The target is a phosphopantetheine-containing protein from Actinomycetes.

Target sequence: MAVYEGAVAQVWADVIGVDVSEVDTVTSFFDVGGNSFLLIKLVDELNSVLGIETDIVALLEYSTIEEFVAHCNSRLDRAESEPA

Starting antibody Fv, numbered sequentially along each chain: VH: QVQLQESGPGLVKPSETLSLTCTVSGGSIGEKFVYWGWIRQPPGKGLEWIGSIDSRGRTYYNPSLKSRVTISVDTSKNQFSLKMNSMTAADTAVYYCAREDEIFLRGRRRPSFPVFDYWGQGTLVTVSS VL: QSALTQPPSVSGAPGQRVAISCTGSSANIRAGRYVHWYQQLPRTAPKLLIYGNSNRPSGVPDRFSGSQSGTSASLVITGLQPEDEADYFCQSHGSSGTTRVFGTGTKVTVL

The predicted pose of the binder on its target:
């Protein structure tokens, strides 16, 4: 399932408790008030809302919305281009 | 009030490459949660999505056209472009550029998919010798 | 299959109700996937009419409504007006969500 920056930003905004218009796609989750507890919630919400399989390790490595979306879609592009 | 304007040649010879540019005014091509697409419509026929590009340069292509399509963005000119190789008579169509907006459905946790909310006027491209 | 199936044409007298179906597979249309609708007046670009199955952008009359059930979506026009004579296209996405897929189009004729 393709991942779009706006959908991720909405989940992120809901988890942090801000309006999606305040979300900066190139700032780390941890620089805008994220912590370990919110990270767990963010992973659960991303998986349930977007129908993807992410984890805490991915969010630690790709901690901005821009990086995370690029990572998710690069894996998807590989899987989608392969015939079953 | 975003406006889009297609520009490029109206006539292309068979086997040549189509090159179109869309100029965006009234808004920034780098705007968050916005994508830029190309759609075509053969005369008297339906709409076919060609591809889209996000503000980071990530591209999405129609699988049936992917091998001969390149979409790019030039943020300094507020433009995005389409190149389509190996044109044939079957590629004769009106070509539209469009803005895609990622529209959220408020309420619980529904993903949204981009939707074409602003369209250019279209430019007819004829493939003929 | 790259296109969603729509009836080629529907017609109605002014004031009547018409409905346009848009049929896909579970890969294109299902719960959690959205259908959008576009109106194309003669010799003009398409214009967004309905987004996210049932939402109207500002400026679209409430006589236009949309719905989705199973692998199908429907656009309903009530109180049909002469200016509603146009082509109508549905749009969804492919199985991955990256491919934008248009319907075959429906011409609405006002009698």
């Amino acid at each position: 399932m393709a991942v779009y920056e706006g959908a991720v930003a909405q989940v992120w905004a809901d988890v942090i408790g801000v309006d999606v218009s305040e979300v900066d796609t190139v700032t780390s989750f941890f620089d805008v008030g994220g912590n370990s507890f919110l990270l767990i919630k963010l992973v659960d919400e991303l998986n349930s809302v977007l129908g993807i399989e992410t984890d805490i390790v991915a969010l630690l490595e790709y901690s901005t919305i821009e990086e995370f979306v690029a990572h998710c879609n690069s894996r998807l592009d590989r899987a989608e281009s392969e015939p079953a | 009030q975003v406006q889009l304007q297609e520009s490029g040649p109206g006539l292309v010879k068979p086997s040549e490459t189509l090159s179109l540019t869309c100029t965006v005014s009234g808004g920034s091509i780098g705007e968050k949660f916005v994508y830029w697409g190309w759609i075509r419509q053969p005369p008297g026929k339906g709409l076919e999505w060609i591809g889209s590009i996000d503000s980071r340069g990530r591209t999405y292509y129609n699988p049936s056209l992917k091998s001969r399509v390149t979409i790019s963005v030039d943020t300094s000119k507020n433009q995005f472009s389409l190149k389509m190789n190996s044109m044939t008579a079957a590629d004769t169509a009106v070509y539209y550029c469009a803005r895609e907006d990622e529209i959220f459905l408020r309420g619980r946790r529904r993903p949204s998919f981009p939707v074409f909310d602003y369209w250019g006027q279209g430019t007819l491209v004829t493939v003929s010798s | 299959q790259s296109a969603l199936t729509q009836p080629p044409s529907v017609s109605g007298a002014p004031g009547q109700r018409v409905a346009i179906s848009c049929t896909g597979s579970s890969a294109n249309i299902r719960a959690g996937r959205y259908v959008h609708w576009y109106q194309q007046l003669p010799r003009t670009a398409p214009k967004l009419l309905i987004y996210g199955n049932s939402n109207r952008p500002s400026g679209v009359p409430d006589r236009f409504s949309g719905s989705q059930s199973g692998t199908s979506a429907s656009l309903v026009i009530t109180g049909l007006q002469p200016e509603d004579e146009a082509d109508y296209f549905c749009q969804s996405h492919g199985s991955s969500g990256t491919t934008r897929v248009f319907g075959t189009g429906t011409k609405v004729t006002v009698l």

None of these antibodies has been made or assayed, so every structure and binding outcome is a prediction.

## Heavy-chain 111 and light-chain 99

The first variant combines P to N at heavy-chain position 111 with T to V at light-chain position 99. Predicted binding is essentially unchanged, and the starting design remains the current lead.

In CDR-H3, P111 rests against target V49 and L50. The polar N111 keeps L50 and exchanges the V49 contact for a hydrogen bond to the target's A2 backbone. V99 reaches target E80, while heavy-chain R58 loses target N73. These gains and losses may cancel.

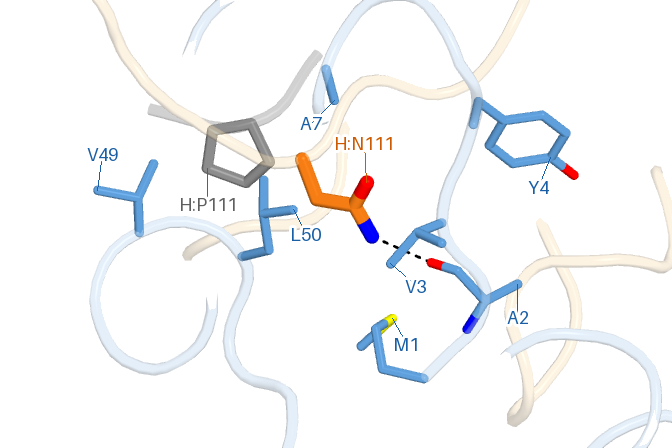
P to N at heavy-chain position 111, with the old side chain gray, the new one orange and target residues, including A2, V49 and L50, blue. Here and below, any dashes link polar atoms that lie close in one sampled model; the text counts only contacts that most of the models share.

## Heavy-chain 58 and 60

Both replacements lie in CDR-H2: R to N at heavy-chain position 58 and Y to N at position 60. The calculation disfavors the pair.

In the current lead, R58 lies against target N73 and Y60 hydrogen-bonds to it. Asparagine is shorter than either and may not reach, although the variant's placement is too uncertain to show this.

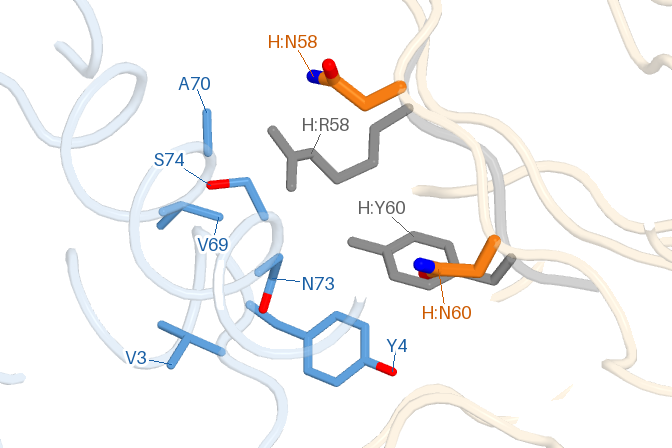
R to N at heavy-chain position 58 and Y to N at position 60, near target A70, N73 and S74.

## Heavy-chain 33 and 35

This variant carries F to Y at heavy-chain position 33 and Y to F at position 35. Predicted binding is much weaker.

These CDR-H1 replacements add a hydroxyl to one ring and remove it from the other. F33 covers target E5, G6, A9 and T25, where there may be no room for the addition. Y35 contacts target Y4 and hydrogen-bonds to the E5 backbone, a bond that a phenylalanine side chain cannot make. No reliable complex emerges, and either replacement could be responsible.

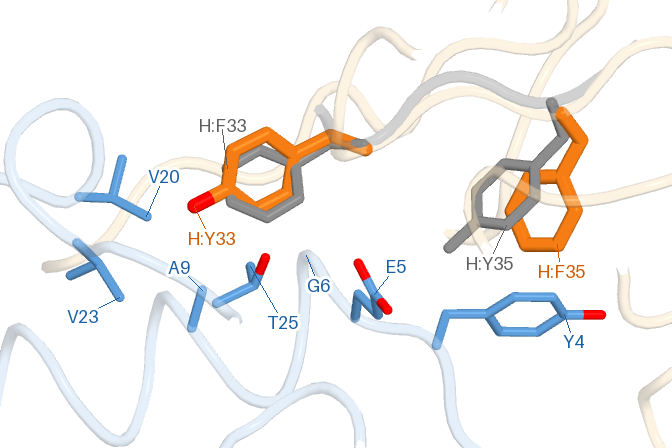
F to Y at heavy-chain position 33 and Y to F at position 35, overlaid on the earlier pose beside target Y4, E5, G6 and A9.

## Heavy-chain 114 and light-chain 30

Here P to L at heavy-chain position 114 accompanies R to F at light-chain position 30. The variant is favored by the calculation and becomes the current lead.

L114, in CDR-H3, contacts target Y4 as proline did, while neither residue at light-chain 30 engages the target consistently. The antibody shifts, however. Heavy-chain R58 leaves target N73 and forms salt bridges with E5 and E66, and heavy-chain R110 gains a backbone hydrogen bond with target V49. Heavy-chain Y35 and R56 stop packing against target Y4 and E66, respectively. The new polar contacts plausibly explain the gain, but neither replacement can be credited alone.

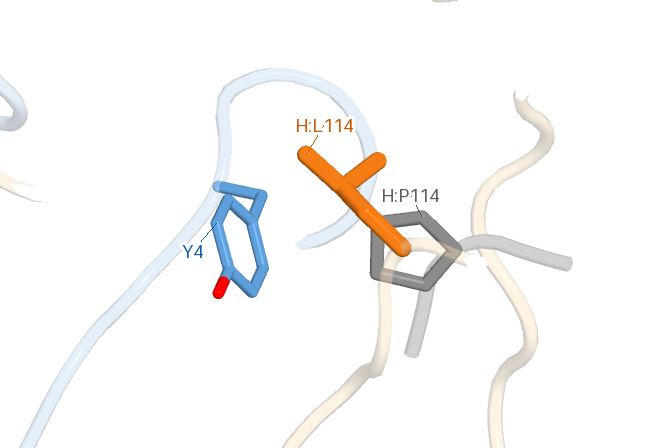
P to L at heavy-chain position 114, beside target Y4.

## Light-chain 32 and 33

In CDR-L1, G to V at light-chain position 32 is paired with R to H at position 33. The calculation shows no clear preference, so neither is kept.

V32 preserves glycine's backbone hydrogen bond with target A2 and adds packing against L76 and E80. Light-chain S96 also gains contact with target N73. In the shifted pose, R33 contacts target L76 and forms salt bridges with D77 and E80, but the shorter, mostly neutral H33 only grazes the target. Added packing may offset the lost charge pairing.

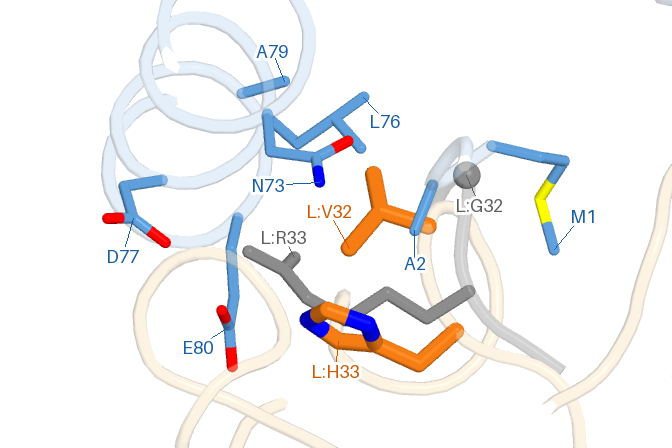
G to V at light-chain position 32 and R to H at position 33, near target A2, L76, D77 and E80.

## Heavy-chain 108 and light-chain 32

The replacements are R to Q at heavy-chain position 108 and G to M at light-chain position 32. This combination is strongly disfavored by the calculation.

R108, in CDR-H3, hydrogen-bonds to target S48, and glutamine has less reach and no charge. Methionine could crowd the backbone bond between light-chain 32 and target A2, although valine fits there. The variant has no dependable pose to distinguish these explanations.

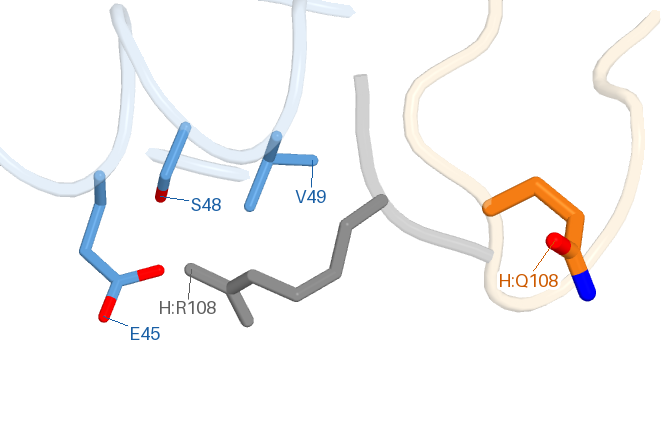
R to Q at heavy-chain position 108, near target E45, S48 and V49.

## Light-chain 34 and 96

Y to Q at light-chain position 34 comes with S to Y at light-chain position 96. Predicted binding stays about level, and the current lead stands.

Q34 gives up the ring's contact with target M1. In CDR-L3, Y96 loses serine's side-chain hydrogen bond to target D77, but retains the backbone bond and lies against target S74. Position 96 thus appears to have room for a large residue.

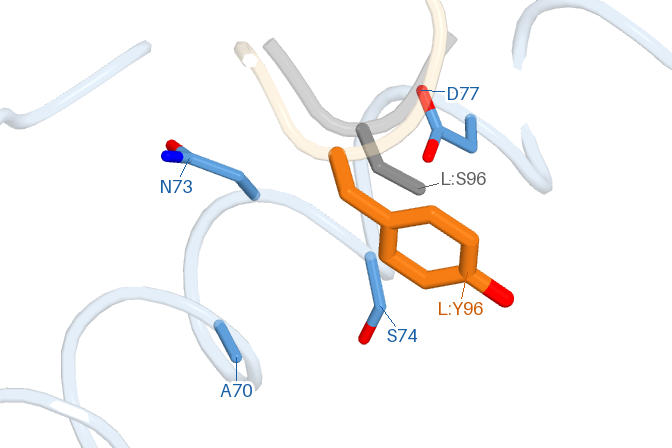
S to Y at light-chain position 96, near target N73, S74 and D77.

## Heavy-chain 111 and 112

This variant introduces P to K at heavy-chain position 111 and S to D at position 112. Predicted binding weakens sharply.

In the current lead, P111 only brushes target M1 and L50, and S112 lightly touches target Y4 and A7. The variant cannot be placed reliably. Asparagine is tolerated at 111 in the starting design, so the loss of proline seems a less likely cause than the introduction of charges beside these largely nonpolar residues.

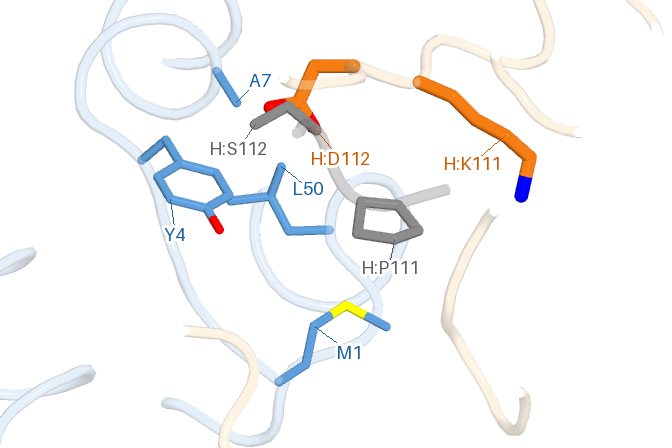
P to K at heavy-chain position 111 and S to D at position 112, near target M1, Y4, A7 and L50.

## Heavy-chain 102 and light-chain 28

E to L at heavy-chain position 102 is combined with N to H at light-chain position 28. The calculation strongly disfavors the result.

E102, in CDR-H3, nestles against target Y4, G6 and A7 and hydrogen-bonds to the backbone of G6 and A7. A carboxylate suits the free backbone NH groups at the start of a helix, which leucine cannot satisfy. This is a likely cause, but the variant's pose is uncertain, and replacing N28 may also disturb its contact with target E80.

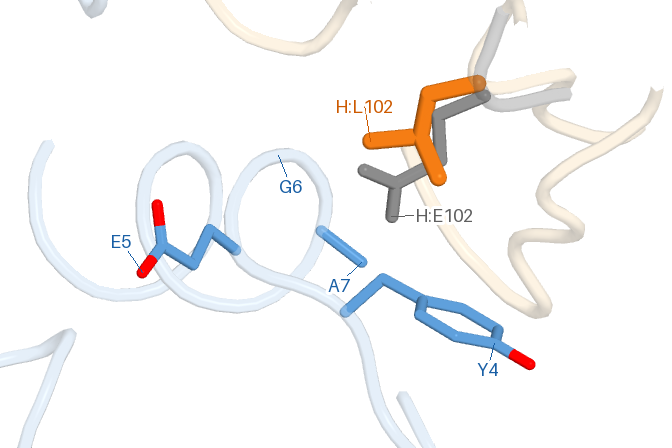
E to L at heavy-chain position 102, overlaid on the earlier pose beside target Y4, G6 and A7.

## Heavy-chain 33 and light-chain 96

The variant pairs F to A at heavy-chain position 33 with S to L at light-chain position 96. Predicted binding is far weaker than in the current lead.

Alanine removes the ring that covers target E5, G6, A9 and T25, and leucine lacks serine's hydroxyl for bonding to target D77. No convincing complex is found. Since tyrosine is tolerated at light-chain 96, suspicion falls mainly on the loss of F33.

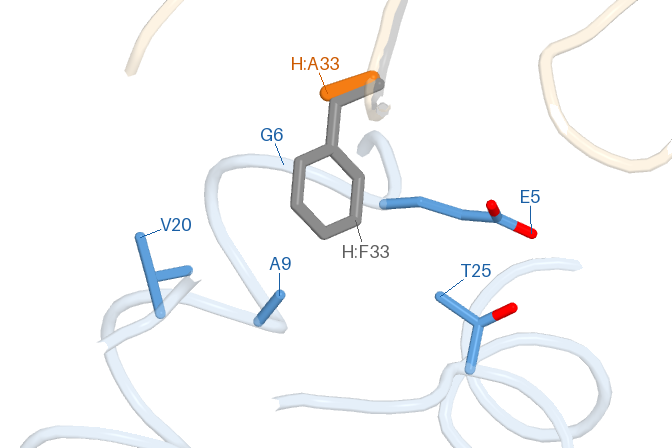
F to A at heavy-chain position 33, overlaid on the earlier pose beside target E5, G6, A9 and T25.

## Heavy-chain 108 and 114

Within CDR-H3, R to A at heavy-chain position 108 joins L to F at position 114. The pair is heavily disfavored by the calculation.

Alanine cannot reproduce the hydrogen bond from R108 to target S48, and phenylalanine may be too bulky against target Y4. The pose is again unresolved. Both variants lacking R108 fare badly, which suggests that it matters, though each carries another replacement.

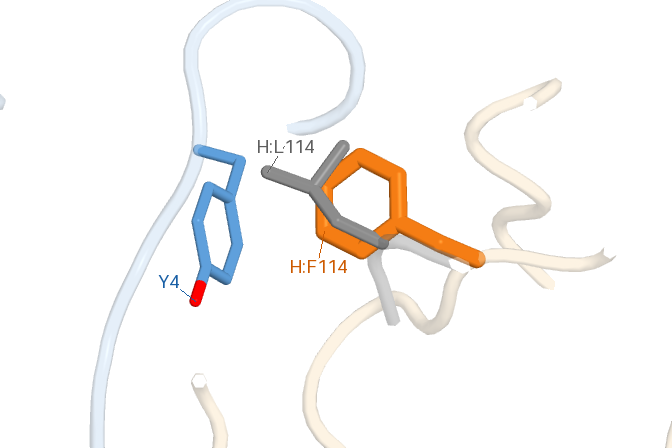
L to F at heavy-chain position 114, beside target Y4.

## Heavy-chain 112 and light-chain 26

Here the replacements are S to M at heavy-chain position 112 and S to Y at light-chain position 26. Predicted binding is weaker.

M112 packs against target Y4 and A7, which serine only skims. However, Y26 loses a faint contact with target E80, and light-chain R33 loses its salt bridge to target D77. The extra packing may fail to cover these losses, or position 112 may simply suit a small, uncharged residue.

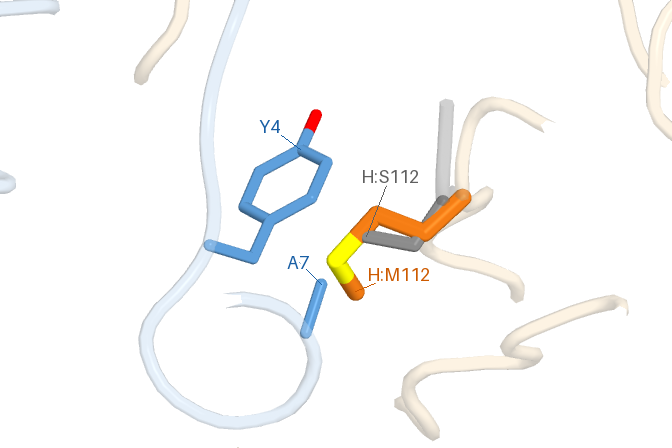
S to M at heavy-chain position 112, beside target Y4 and A7.

## Light-chain 27 and 34

This CDR-L1 variant has A to R at light-chain position 27 and Y to G at position 34. The calculation rates it on a par with the current lead, and it is not adopted.

R27 only just reaches target E80, while light-chain R33 loses its salt bridge there. G34 no longer contacts target M1, and heavy-chain F33 gains target V20. With both glutamine and glycine tolerated, the Y34 ring appears dispensable.

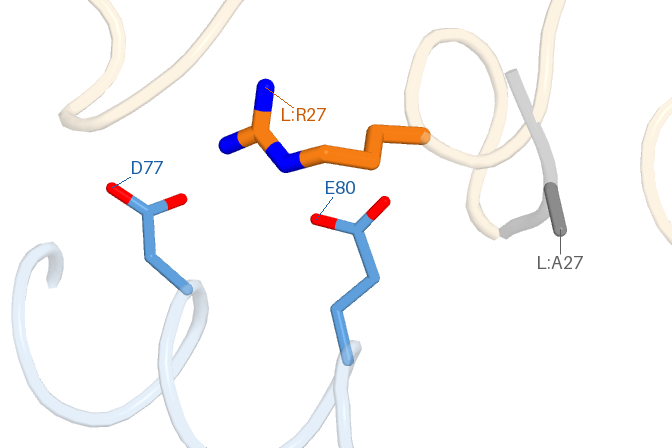
A to R at light-chain position 27 near target D77 and E80, with the old binder overlaid on the new pose.

## Light-chain 29 and 93

I to A at light-chain position 29 is made together with H to P at light-chain position 93. Predicted binding is stronger, and this variant becomes the current lead.

A29, like isoleucine, has only slight contact with target E80. P93 brushes target Y4, as histidine does, and also A2. These contacts do not explain the gain. A change in the shape or stiffness of CDR-L1 and CDR-L3 is one possibility.

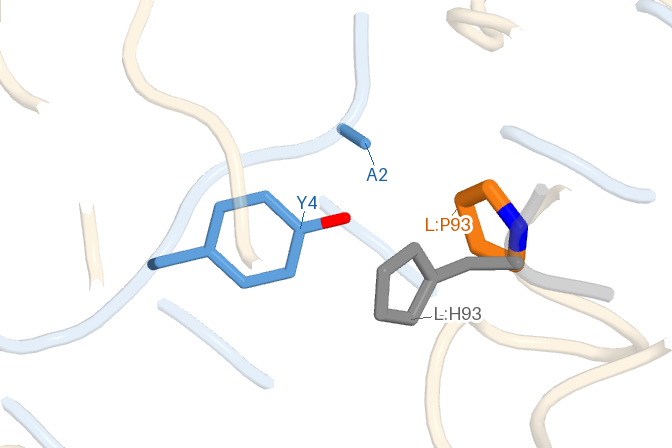
H to P at light-chain position 93, near target A2 and Y4.

## Heavy-chain 110 and light-chain 97

The variant combines R to S at heavy-chain position 110 with G to V at light-chain position 97. The calculation favors it, and both replacements pass into the current lead.

S110 keeps the hydrogen bond with target V49, which uses only backbone atoms. In CDR-L3, where glycine scarcely meets the target, V97 packs against target A2, N73 and L76 and bonds through its backbone to D77. Light-chain A29 and S95 gain backbone hydrogen bonds to target R78.

There are costs: light-chain R33 lies near the like-charged target R78, light-chain N28 loses target E80 and E82, and heavy-chain R109 loses target G51. Valine filling a gap is a plausible source of the net gain, although its effect is not isolated.

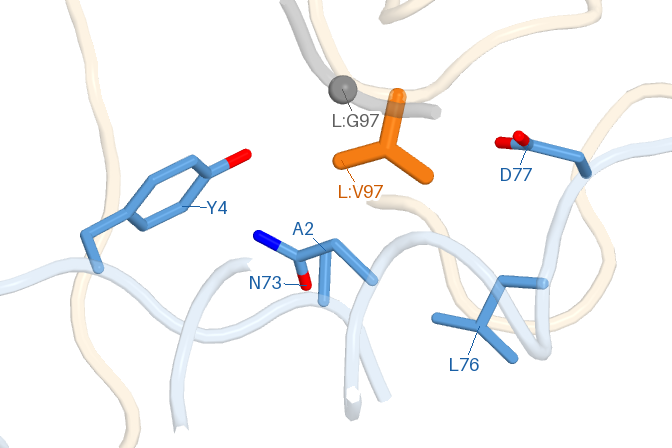
G to V at light-chain position 97, among target A2, N73, L76 and D77.

## Heavy-chain 117 and light-chain 99

D to L at heavy-chain position 117 accompanies T to D at light-chain position 99. Predicted binding hardly moves, so the current lead is retained.

Neither position makes lasting contact with the target before or after replacement, which probably explains why altering their charges matters so little.

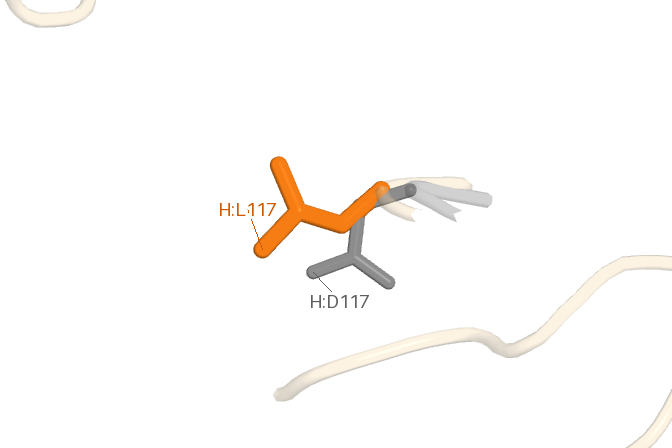
D to L at heavy-chain position 117, with no target residue near enough to be drawn.

## What the predictions favor

The best design overall carries heavy-chain S110 and L114 and light-chain A29, F30, P93 and V97. Its interface is modelled with confidence, and its predicted binding is much stronger than that of the starting design.

Final sequence: VH: QVQLQESGPGLVKPSETLSLTCTVSGGSIGEKFVYWGWIRQPPGKGLEWIGSIDSRGRTYYNPSLKSRVTISVDTSKNQFSLKMNSMTAADTAVYYCAREDEIFLRGRRSPSFLVFDYWGQGTLVTVSS VL: QSALTQPPSVSGAPGQRVAISCTGSSANAFAGRYVHWYQQLPRTAPKLLIYGNSNRPSGVPDRFSGSQSGTSASLVITGLQPEDEADYFCQSPGSSVTTRVFGTGTKVTVL

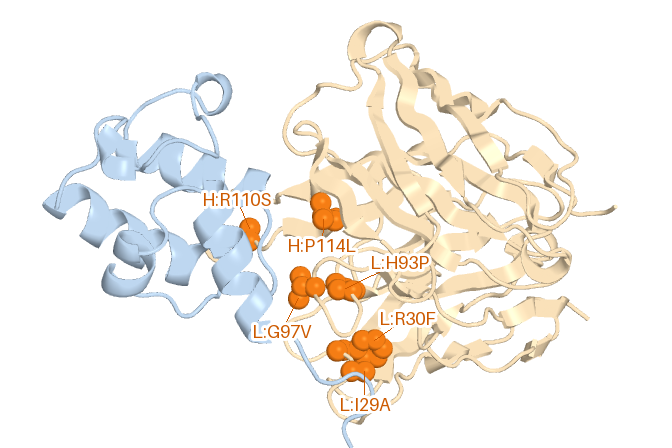
The whole final complex, with the target pale blue, the binder pale orange and side chains that differ from the start shown as orange spheres.

The predictions favor a heavy chain that grips the region around target Y4 to A9. This calls for a phenylalanine ring at 33 over target G6 and A9, a carboxylate at 102 for the target's G6 and A7 backbone, and a medium-sized aliphatic residue at 114 against target Y4. Arginines at 56 and 58 complement target E5 and E66. F104 covers target A7, Q10 and V49, R108 bonds to target S48, and the backbone at 109 and 110 pairs with target S48 and V49.

On the light chain, they favor a compact hydrophobic residue at 97 against target A2, N73 and L76, with backbone hydrogen bonds from 32 to target A2 and from 29 and 95 to target R78. Light-chain 34 and 99 tolerate varied side chains.

Since every variant contains two replacements, the cautions are inferences. The calculations argue against replacing heavy-chain F33, E102 or R108, shortening heavy-chain 58 and 60 together, placing charges at heavy-chain 111 and 112, and enlarging heavy-chain 114 to an aromatic ring.